# Minibinder substitutions against a prolyl 4-hydroxylase alpha subunit domain protein

The target is prolyl 4-hydroxylase alpha subunit Fe(2+) 2OG dioxygenase domain-containing protein.

Target sequence: MREIKEYEYPFQKDNTELEVEILNATAPVPDSYLERSEHCHIAQWYSYPQKIRKFIEWIEETTDAKVKDLWGVWYRDDGGLKWHTHKGDFRYSFVYYIKVPEGSSSIYFSEDPETTEPTFFHPNQGICVVWDSDFPHSVPPGKHKGRCVLSGNLK

Starting binder, the first reference: GYEELAEALIARLEAALDEARGDDTSDTVSEEVVEAILAAYRRVIREAGLGDLLKRQPDPIGPAPGVPITVEQMKKNIKLFVINVINDAKEAQ

Modelled complex:
Amino acid sequence: MREIKEYEYPFQKDNTELEVEILNATAPVPDSYLERSEHCHIAQWYSYPQKIRKFIEWIEETTDAKVKDLWGVWYRDDGGLKWHTHKGDFRYSFVYYIKVPEGSSSIYFSEDPETTEPTFFHPNQGICVVWDSDFPHSVPPGKHKGRCVLSGNLK
Amino acid sequence: GYEELAEALIARLEAALDEARGDDTSDTVSEEVVEAILAAYRRVIREAGLGDLLKRQPDPIGPAPGVPITVEQMKKNIKLFVINVINDAKEAQ
């Protein structure tokens, strides 16, 4: 049984600023990403704004692992994310919920989505969900316009 | 002061971006250009006498796999490179 952990971010009062940093850094995804979701804009950094550096320090200390990549996701409409894994030499992946519209879908996990009943976690603002990076997951369509998260991989 | 230094370093990195892209008119920055900008960033910070601060920055890590960075995103990152190092220099005084 895979272990999935939830952590409360102690500085969730920063969420408004985190949302602004994501919105300032988003771009529409390229065609190669559309197989996962056409409904998202992706925020990307090579040098992190200060509030994101603070989040990185926290997640690294909490998980005893190092962030290898991190990006923001902003949902432009009510779609979701198709079933996928995070390919690479990573130990954990995470999602931190910055802004969650009412009616947003849970994140679902399954070893095999076609044969194994999934487990799920509600998208609670201020909560970070951490899982093994090769654990398949998805976010079904829901009321997502304006949904905003940080996602990333740890090693 | 630090404001003039930051403006000069940003201008140098923006010029390096233009040089590395050459005739490219696309909206995105190639992997080769990203590496050139990262090298230029390290060089201009060292030449400014701030090289000791480079190890305090998180390692540059690509975004979500398979998602290229746009020119506008790279310009914002250039400002962040400089602002973060300048703020670290102010804190060290």

All structures here are predicted, and every binding outcome is computed from their interfaces rather than measured.

## 1. Binder positions 61 and 68

With glutamate in place of Ile61 and histidine in place of Pro68, predicted affinity for the target worsens sharply. In the reference, these loop residues rest against the target, Ile61 on its Lys68 and Asp69, and Pro68 on its Pro30. The variant has no reliable pose, so its contacts are unknown. Trading two nonpolar side chains for polar ones may weaken the loop's hold.

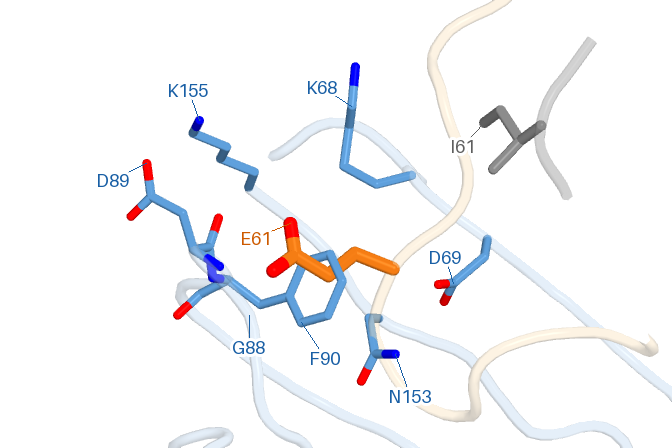
Glutamate in place of Ile61, overlaid on the reference pose near target Lys68 and Asp69, with the old side chain gray, the new one orange and target residues blue. These views use one predicted model apiece and draw its polar contacts as dashes; the discussion ignores those that don't recur across predictions.

## 2. Binder positions 61 and 80

Leucine in place of Ile61, with tryptophan in place of Leu80, is a large predicted regression from the reference. Leu80, in helix 4, only grazes target Trp45, Ser47 and Pro49. Tryptophan may be too bulky there, or leucine may fit position 61 poorly. No dependable pose emerges to tell these apart.

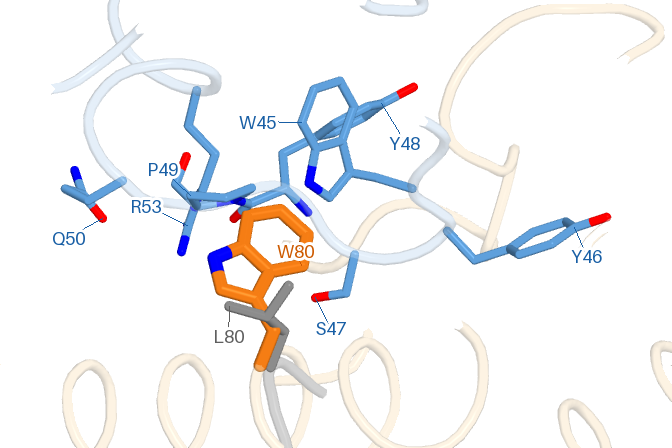
Tryptophan in place of Leu80, overlaid on the reference pose beside target Trp45, Ser47 and Pro49.

## 3. Binder positions 62 and 73

If you put histidine in place of Gly62 and leucine in place of Gln73, predicted binding goes down. Gly62 sits in the loop, just brushing target Tyr46, Asp69 and Leu70. Gln73, in helix 4, hydrogen-bonds to the backbone of target Ala25 and Ile42, which a leucine side chain cannot do. That is a plausible cost, but the pose is uncertain and histidine may contribute.

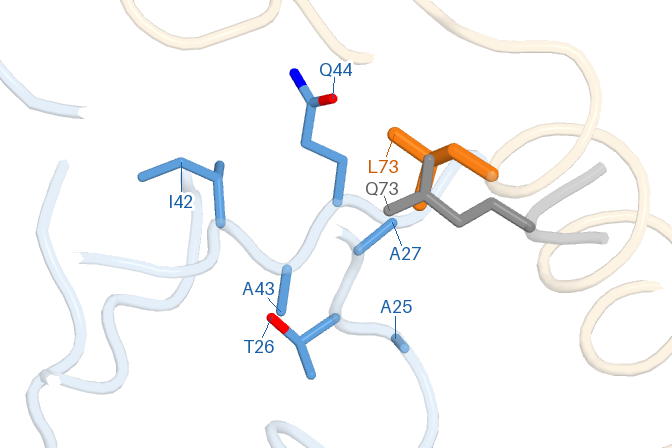
Leucine in place of Gln73, near target Ala25, Ala27 and Ile42.

## 4. Binder position 84

Put simply, methionine in place of Asn84 is expected to make the binder stick much less tightly. From helix 4, Asn84 hydrogen-bonds to target Ser47 and the backbone of target Tyr48. Methionine lacks the amide that makes these bonds. This lone change leaves no trustworthy pose, suggesting that the pair of bonds helps anchor the helix.

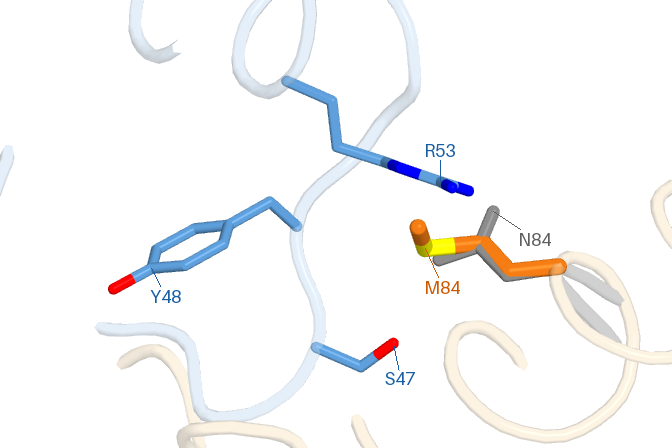
Methionine in place of Asn84, overlaid on the reference pose beside target Ser47, Tyr48 and Arg53.

## 5. Binder positions 64 and 77

With glycine in place of Ala64 and histidine in place of Asn77, computed affinity falls steeply. In the loop, Ala64 touches target Trp71. In helix 4, Asn77 lies against target Trp45 and hydrogen-bonds to the backbone of target Tyr46. Glycine removes a nonpolar contact and histidine changes the bonding geometry. Either could matter, and the variant cannot be placed reliably.

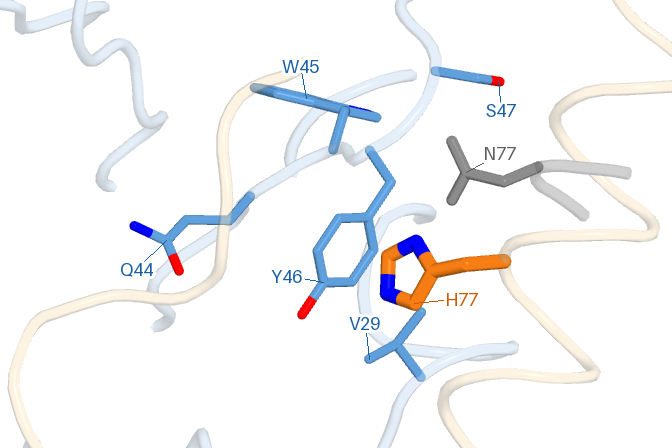
Histidine in place of Asn77, near target Gln44, Trp45 and Tyr46.

## 6. Binder positions 57 and 61

Glutamate in place of Gln57, with tryptophan in place of Ile61, is a major step back in predicted binding. Loop residue Gln57 makes only glancing contact with target Ser47 and Arg53. Glutamate could in principle pair with that arginine, but there is no credible pose to show it. Tryptophan may overfill the space beside target Lys68 and Asp69, though its effect is not isolated.

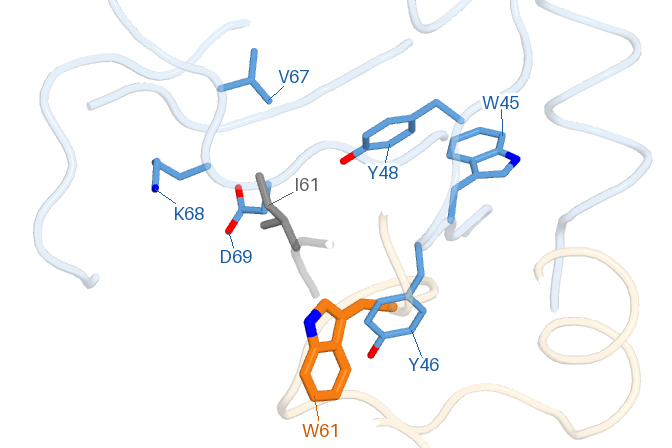
Tryptophan in place of Ile61, overlaid on the reference pose near target Tyr48, Lys68 and Asp69.

## 7. Binder position 64

If you put methionine in place of Ala64, predicted binding goes up. Alanine reaches only target Trp71, whereas methionine also contacts target Ile42, and its backbone hydrogen-bonds to target Gln44. The backbone of binder Pro68 gains a bond to that glutamine too. The longer, flexible side chain probably fills a hydrophobic patch and settles the loop.

The gain comes despite losing the salt bridge from binder Asp88 to target Arg53, and the contacts of binder Pro58 and Val67 with target Tyr48 and Pro30, respectively. This variant becomes the reference.

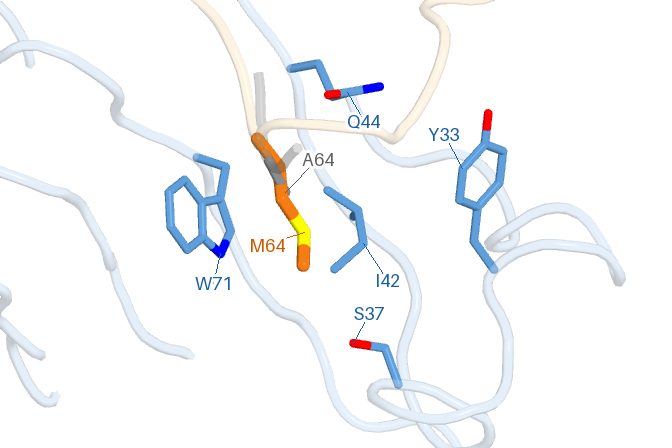
Methionine in place of Ala64, near target Ile42, Gln44 and Trp71.

## 8. Binder positions 61 and 69

Leucine in place of Ile61 and valine in place of Ile69 leave the binder sticking far less tightly in the prediction. In the reference, Ile61 now nestles among target Tyr48, Ile56, Val67, Lys68 and Asp69, while loop residue Ile69 leans on target Gln44 and Tyr46. Both substitutions are conservative, yet the pose becomes unreliable. At least one site appears sensitive to shape as well as hydrophobicity.

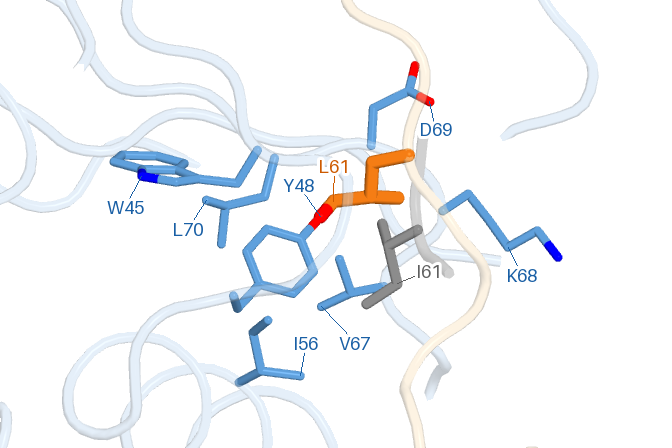
Leucine in place of Ile61, among target Tyr48, Ile56, Val67, Lys68 and Asp69.

## 9. Binder positions 64 and 69

With proline in place of Met64 and valine in place of Ile69, modelled affinity worsens greatly. Proline constrains the backbone and lacks methionine's reach toward target Ile42 and Trp71, while valine offers target Tyr46 one carbon fewer. No convincing pose is found. The valine is shared with variant 8, so it may contribute to both losses, but it is never tested alone.

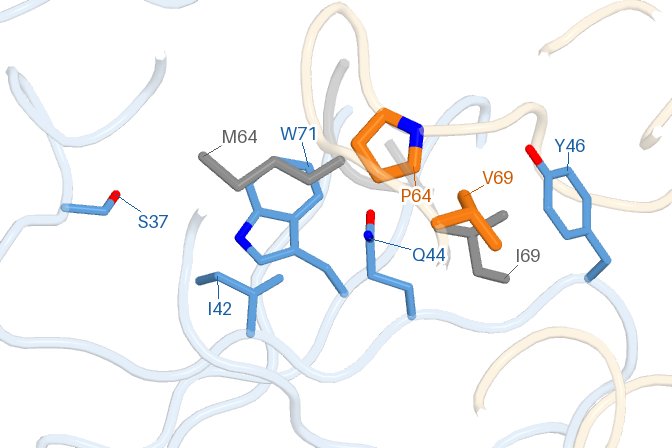
Proline in place of Met64 and valine in place of Ile69, overlaid on the reference pose near target Ile42, Tyr46 and Trp71.

## 10. Binder position 81

Serine in place of Phe81 brings essentially no change in predicted binding. Phe81, in helix 4, lies against target Tyr46 and Ser47. Serine keeps both contacts and adds hydrogen bonds to their backbones. Binder Leu38 and Tyr41 also come to meet target Tyr46, with Tyr41 bonding to target Ser47, while binder Val34, Ile61 and Pro63 each lose a contact. Gains and losses seem to cancel, and the reference keeps Phe81.

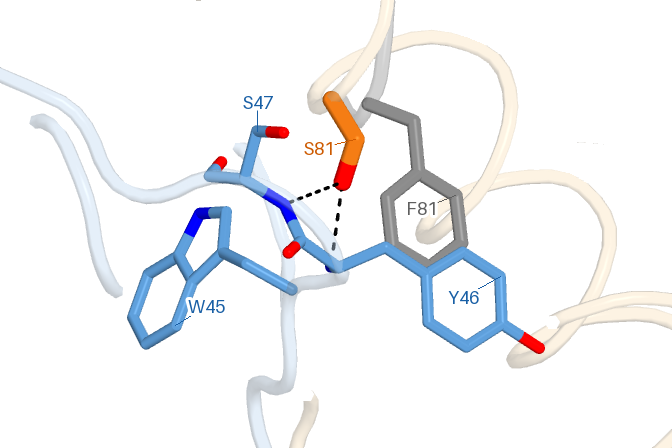
Serine in place of Phe81, with the old binder overlaid on the new pose, beside target Tyr46 and Ser47.

## 11. Binder position 81

If you put valine in place of Phe81, computed binding goes down. Valine touches target Ser47 but no longer target Tyr46, and binder Leu80 loses its contact with that serine. Small size alone cannot explain this, since serine is tolerated. Valine may suffer because it adds no hydrogen bonds and its beta-branched shape suits a helix poorly.

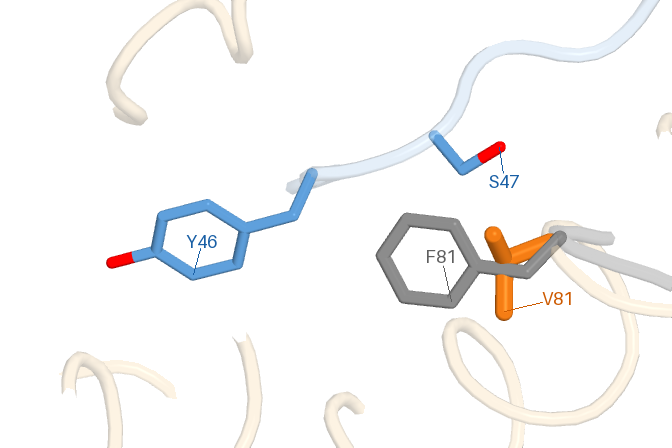
Valine in place of Phe81, beside target Tyr46 and Ser47.

## 12. Binder position 66

Tryptophan in place of Gly66 is predicted to make the binder stick less tightly. This loop glycine only skims target Tyr33, and tryptophan finds no lasting partner. The pose shifts: binder residues 58 to 60 gain contacts with target Tyr46 and Tyr48, while binder Ile61 loses target Tyr48, Val67 and Asp69. The loop may need glycine's small size or backbone freedom to keep Ile61 seated.

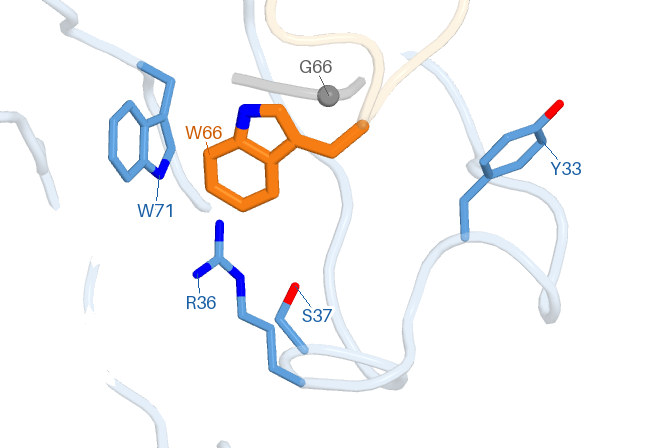
Tryptophan in place of Gly66, near target Tyr33, Arg36 and Trp71.

## 13. Binder positions 61 and 62

With tryptophan in place of Ile61 and arginine in place of Gly62, predicted affinity drops sharply. In the reference, Gly62 forms backbone-to-backbone hydrogen bonds with target Lys68 and Leu70, right beside the Ile61 site. Two large side chains could crowd this close approach to the target's strand, though the variant gives no dependable pose to confirm it.

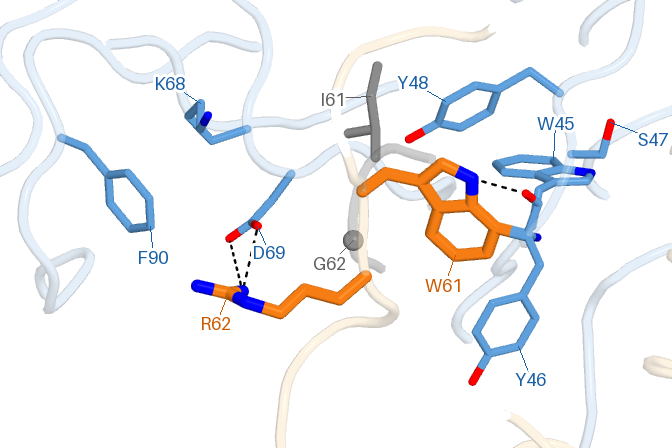
Tryptophan in place of Ile61 and arginine in place of Gly62, near target Tyr48, Lys68 and Asp69.

## 14. Binder positions 64 and 73

Aspartate in place of Met64, with glutamate in place of Gln73, is a large regression in computed binding. Aspartate brings charge to the position facing target Ile42 and Trp71. Glutamate keeps glutamine's shape but cannot normally donate hydrogen bonds to the backbone of target Ala25 and Ile42. Either mismatch could be responsible, and the pose is unresolved.

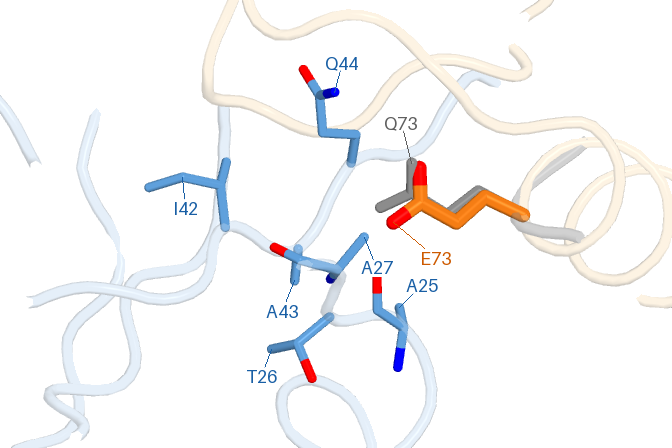
Glutamate in place of Gln73, overlaid on the reference pose near target Ala25, Ala27 and Ile42.

## 15. Binder positions 68 and 80

If you put alanine in place of both Pro68 and Leu80, predicted binding goes far down. In the reference, Pro68 contacts target Pro30 and Tyr33 and bonds through its backbone to target Gln44, while Leu80 rests on target Ser47 and Pro49. Alanine trims nonpolar surface at both sites and may loosen the loop. With no reliable pose, neither change can be singled out.

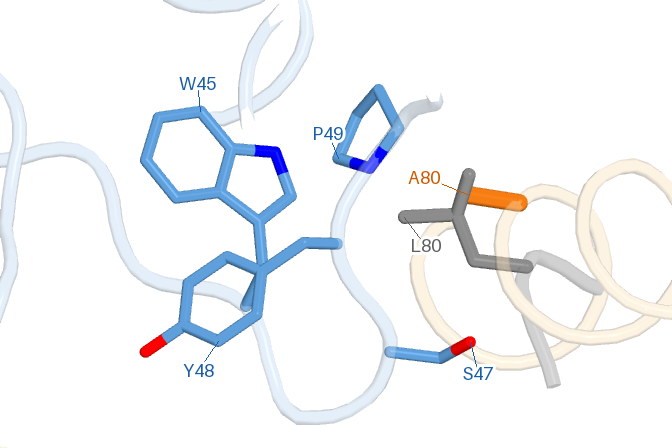
Alanine in place of Leu80, near target Ser47 and Pro49.

## 16. Binder positions 63 and 68

Put simply, lysine in place of both Pro63 and Pro68 weakens the binder's predicted grip. Lys63 keeps the loop's contacts with target Gln44 and Tyr46, but Lys68 gives up target Pro30 and Tyr33 and only brushes target Gln44. Binder Ile61 loses target Val67 and Asp69, and binder Val67 loses its backbone bond to target Gln44. New contacts from binder Leu38, Ile61 and Gln73 do not compensate. The prolines plausibly hold the loop in shape.

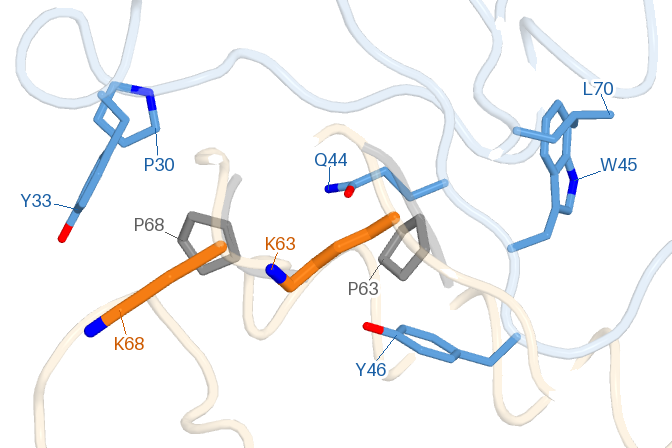
Lysine in place of Pro63 and Pro68, near target Pro30, Tyr33, Gln44 and Tyr46.

## 17. Binder positions 58 and 81

With arginine in place of Pro58 and leucine in place of Phe81, predicted affinity improves greatly. Pro58, in the loop, scarcely reaches target Arg53, whereas arginine forms a salt bridge with target Glu60 and a hydrogen bond to the backbone of target Val67. Leu81 keeps target Ser47 and gives up target Tyr46, which binder Leu38 now contacts.

Arginine's new bonds are an appealing explanation, but neither substitution is tested alone. Leucine also suits a helix better than valine does. Both substitutions enter the reference.

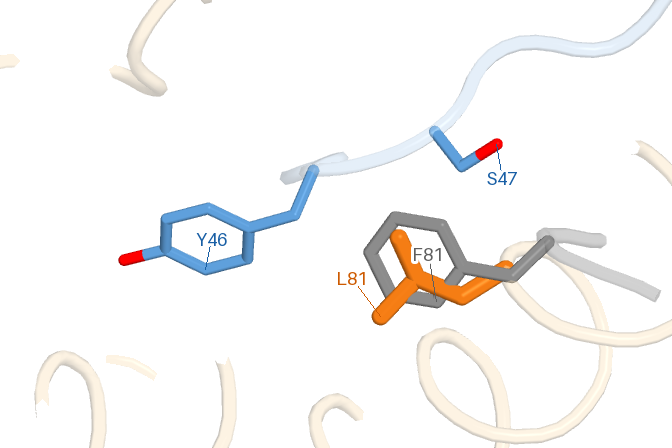
Leucine in place of Phe81, beside target Tyr46 and Ser47.

## 18. Binder position 84

Serine in place of Asn84 is a predicted regression from the reference. The shorter side chain loses the hydrogen bonds to target Ser47 and Tyr48, and merely grazes target Ser47 and Arg53. A new backbone bond from binder Leu80 to target Ser47 does not make up for them. Together with the methionine variant, this suggests that both asparagine's reach and its amide matter.

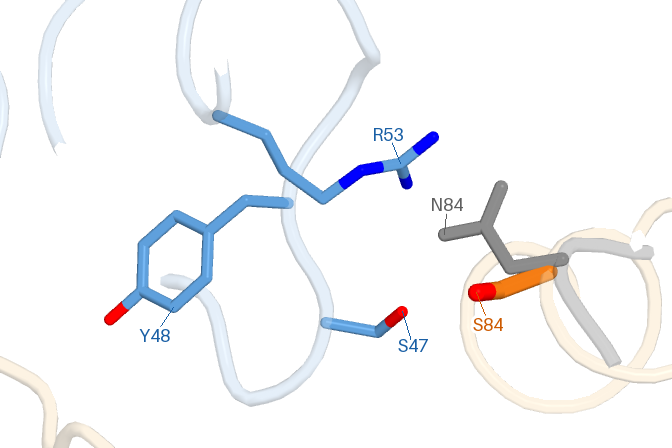
Serine in place of Asn84, near target Ser47, Tyr48 and Arg53.

## The final design and what the target favors

Variant 17 is the best overall, carrying arginine in place of Pro58, methionine in place of Ala64 and leucine in place of Phe81. Its predicted binding is far better than the starting binder's, and its interface is modelled with confidence.

Final sequence: GYEELAEALIARLEAALDEARGDDTSDTVSEEVVEAILAAYRRVIREAGLGDLLKRQRDPIGPMPGVPITVEQMKKNIKLLVINVINDAKEAQ

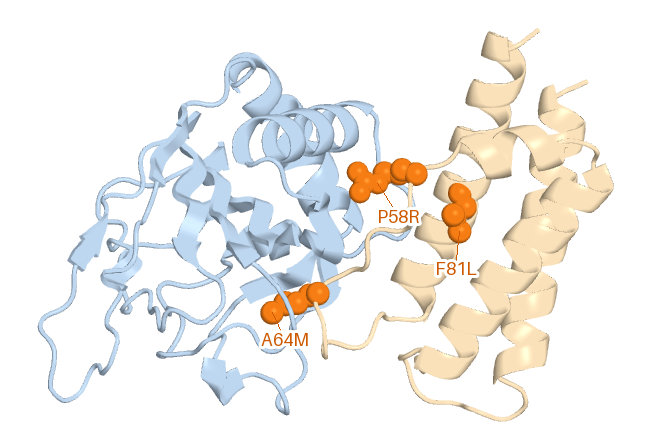
The whole final complex, with the target pale blue, the binder pale orange and the side chains that differ from the start as orange spheres.

The predictions favor a closely fitted loop and a hydrogen-bonded helix around target residues Gln44 to Tyr48. Target Tyr46 is the hub, contacted by binder Val34, Leu38, Pro63, Ile69, Met74 and Asn77.

In the binder's loop, they favor a long hydrophobic side chain at 64, facing target Ile42 and Trp71, and glycine at 66. Arginine at 58, paired with target Glu60, is favored in combination with Leu81. Ile61, Gly62, Pro63, Pro68 and Ile69 look worth keeping, although they are only ever changed in pairs.

In helix 4, they favor amides that reach the target's backbone: Asn84 most clearly, and Gln73 and Asn77 on the evidence of paired changes. Leu80 supplies a nonpolar contact with target Pro49, and position 81 needs no aromatic ring.

The predictions argue against valine at 81, tryptophan at 66 and methionine or serine at 84. Less certainly, they argue against bulk at 61 and 62, and acidic residues at 61, 64 and 73.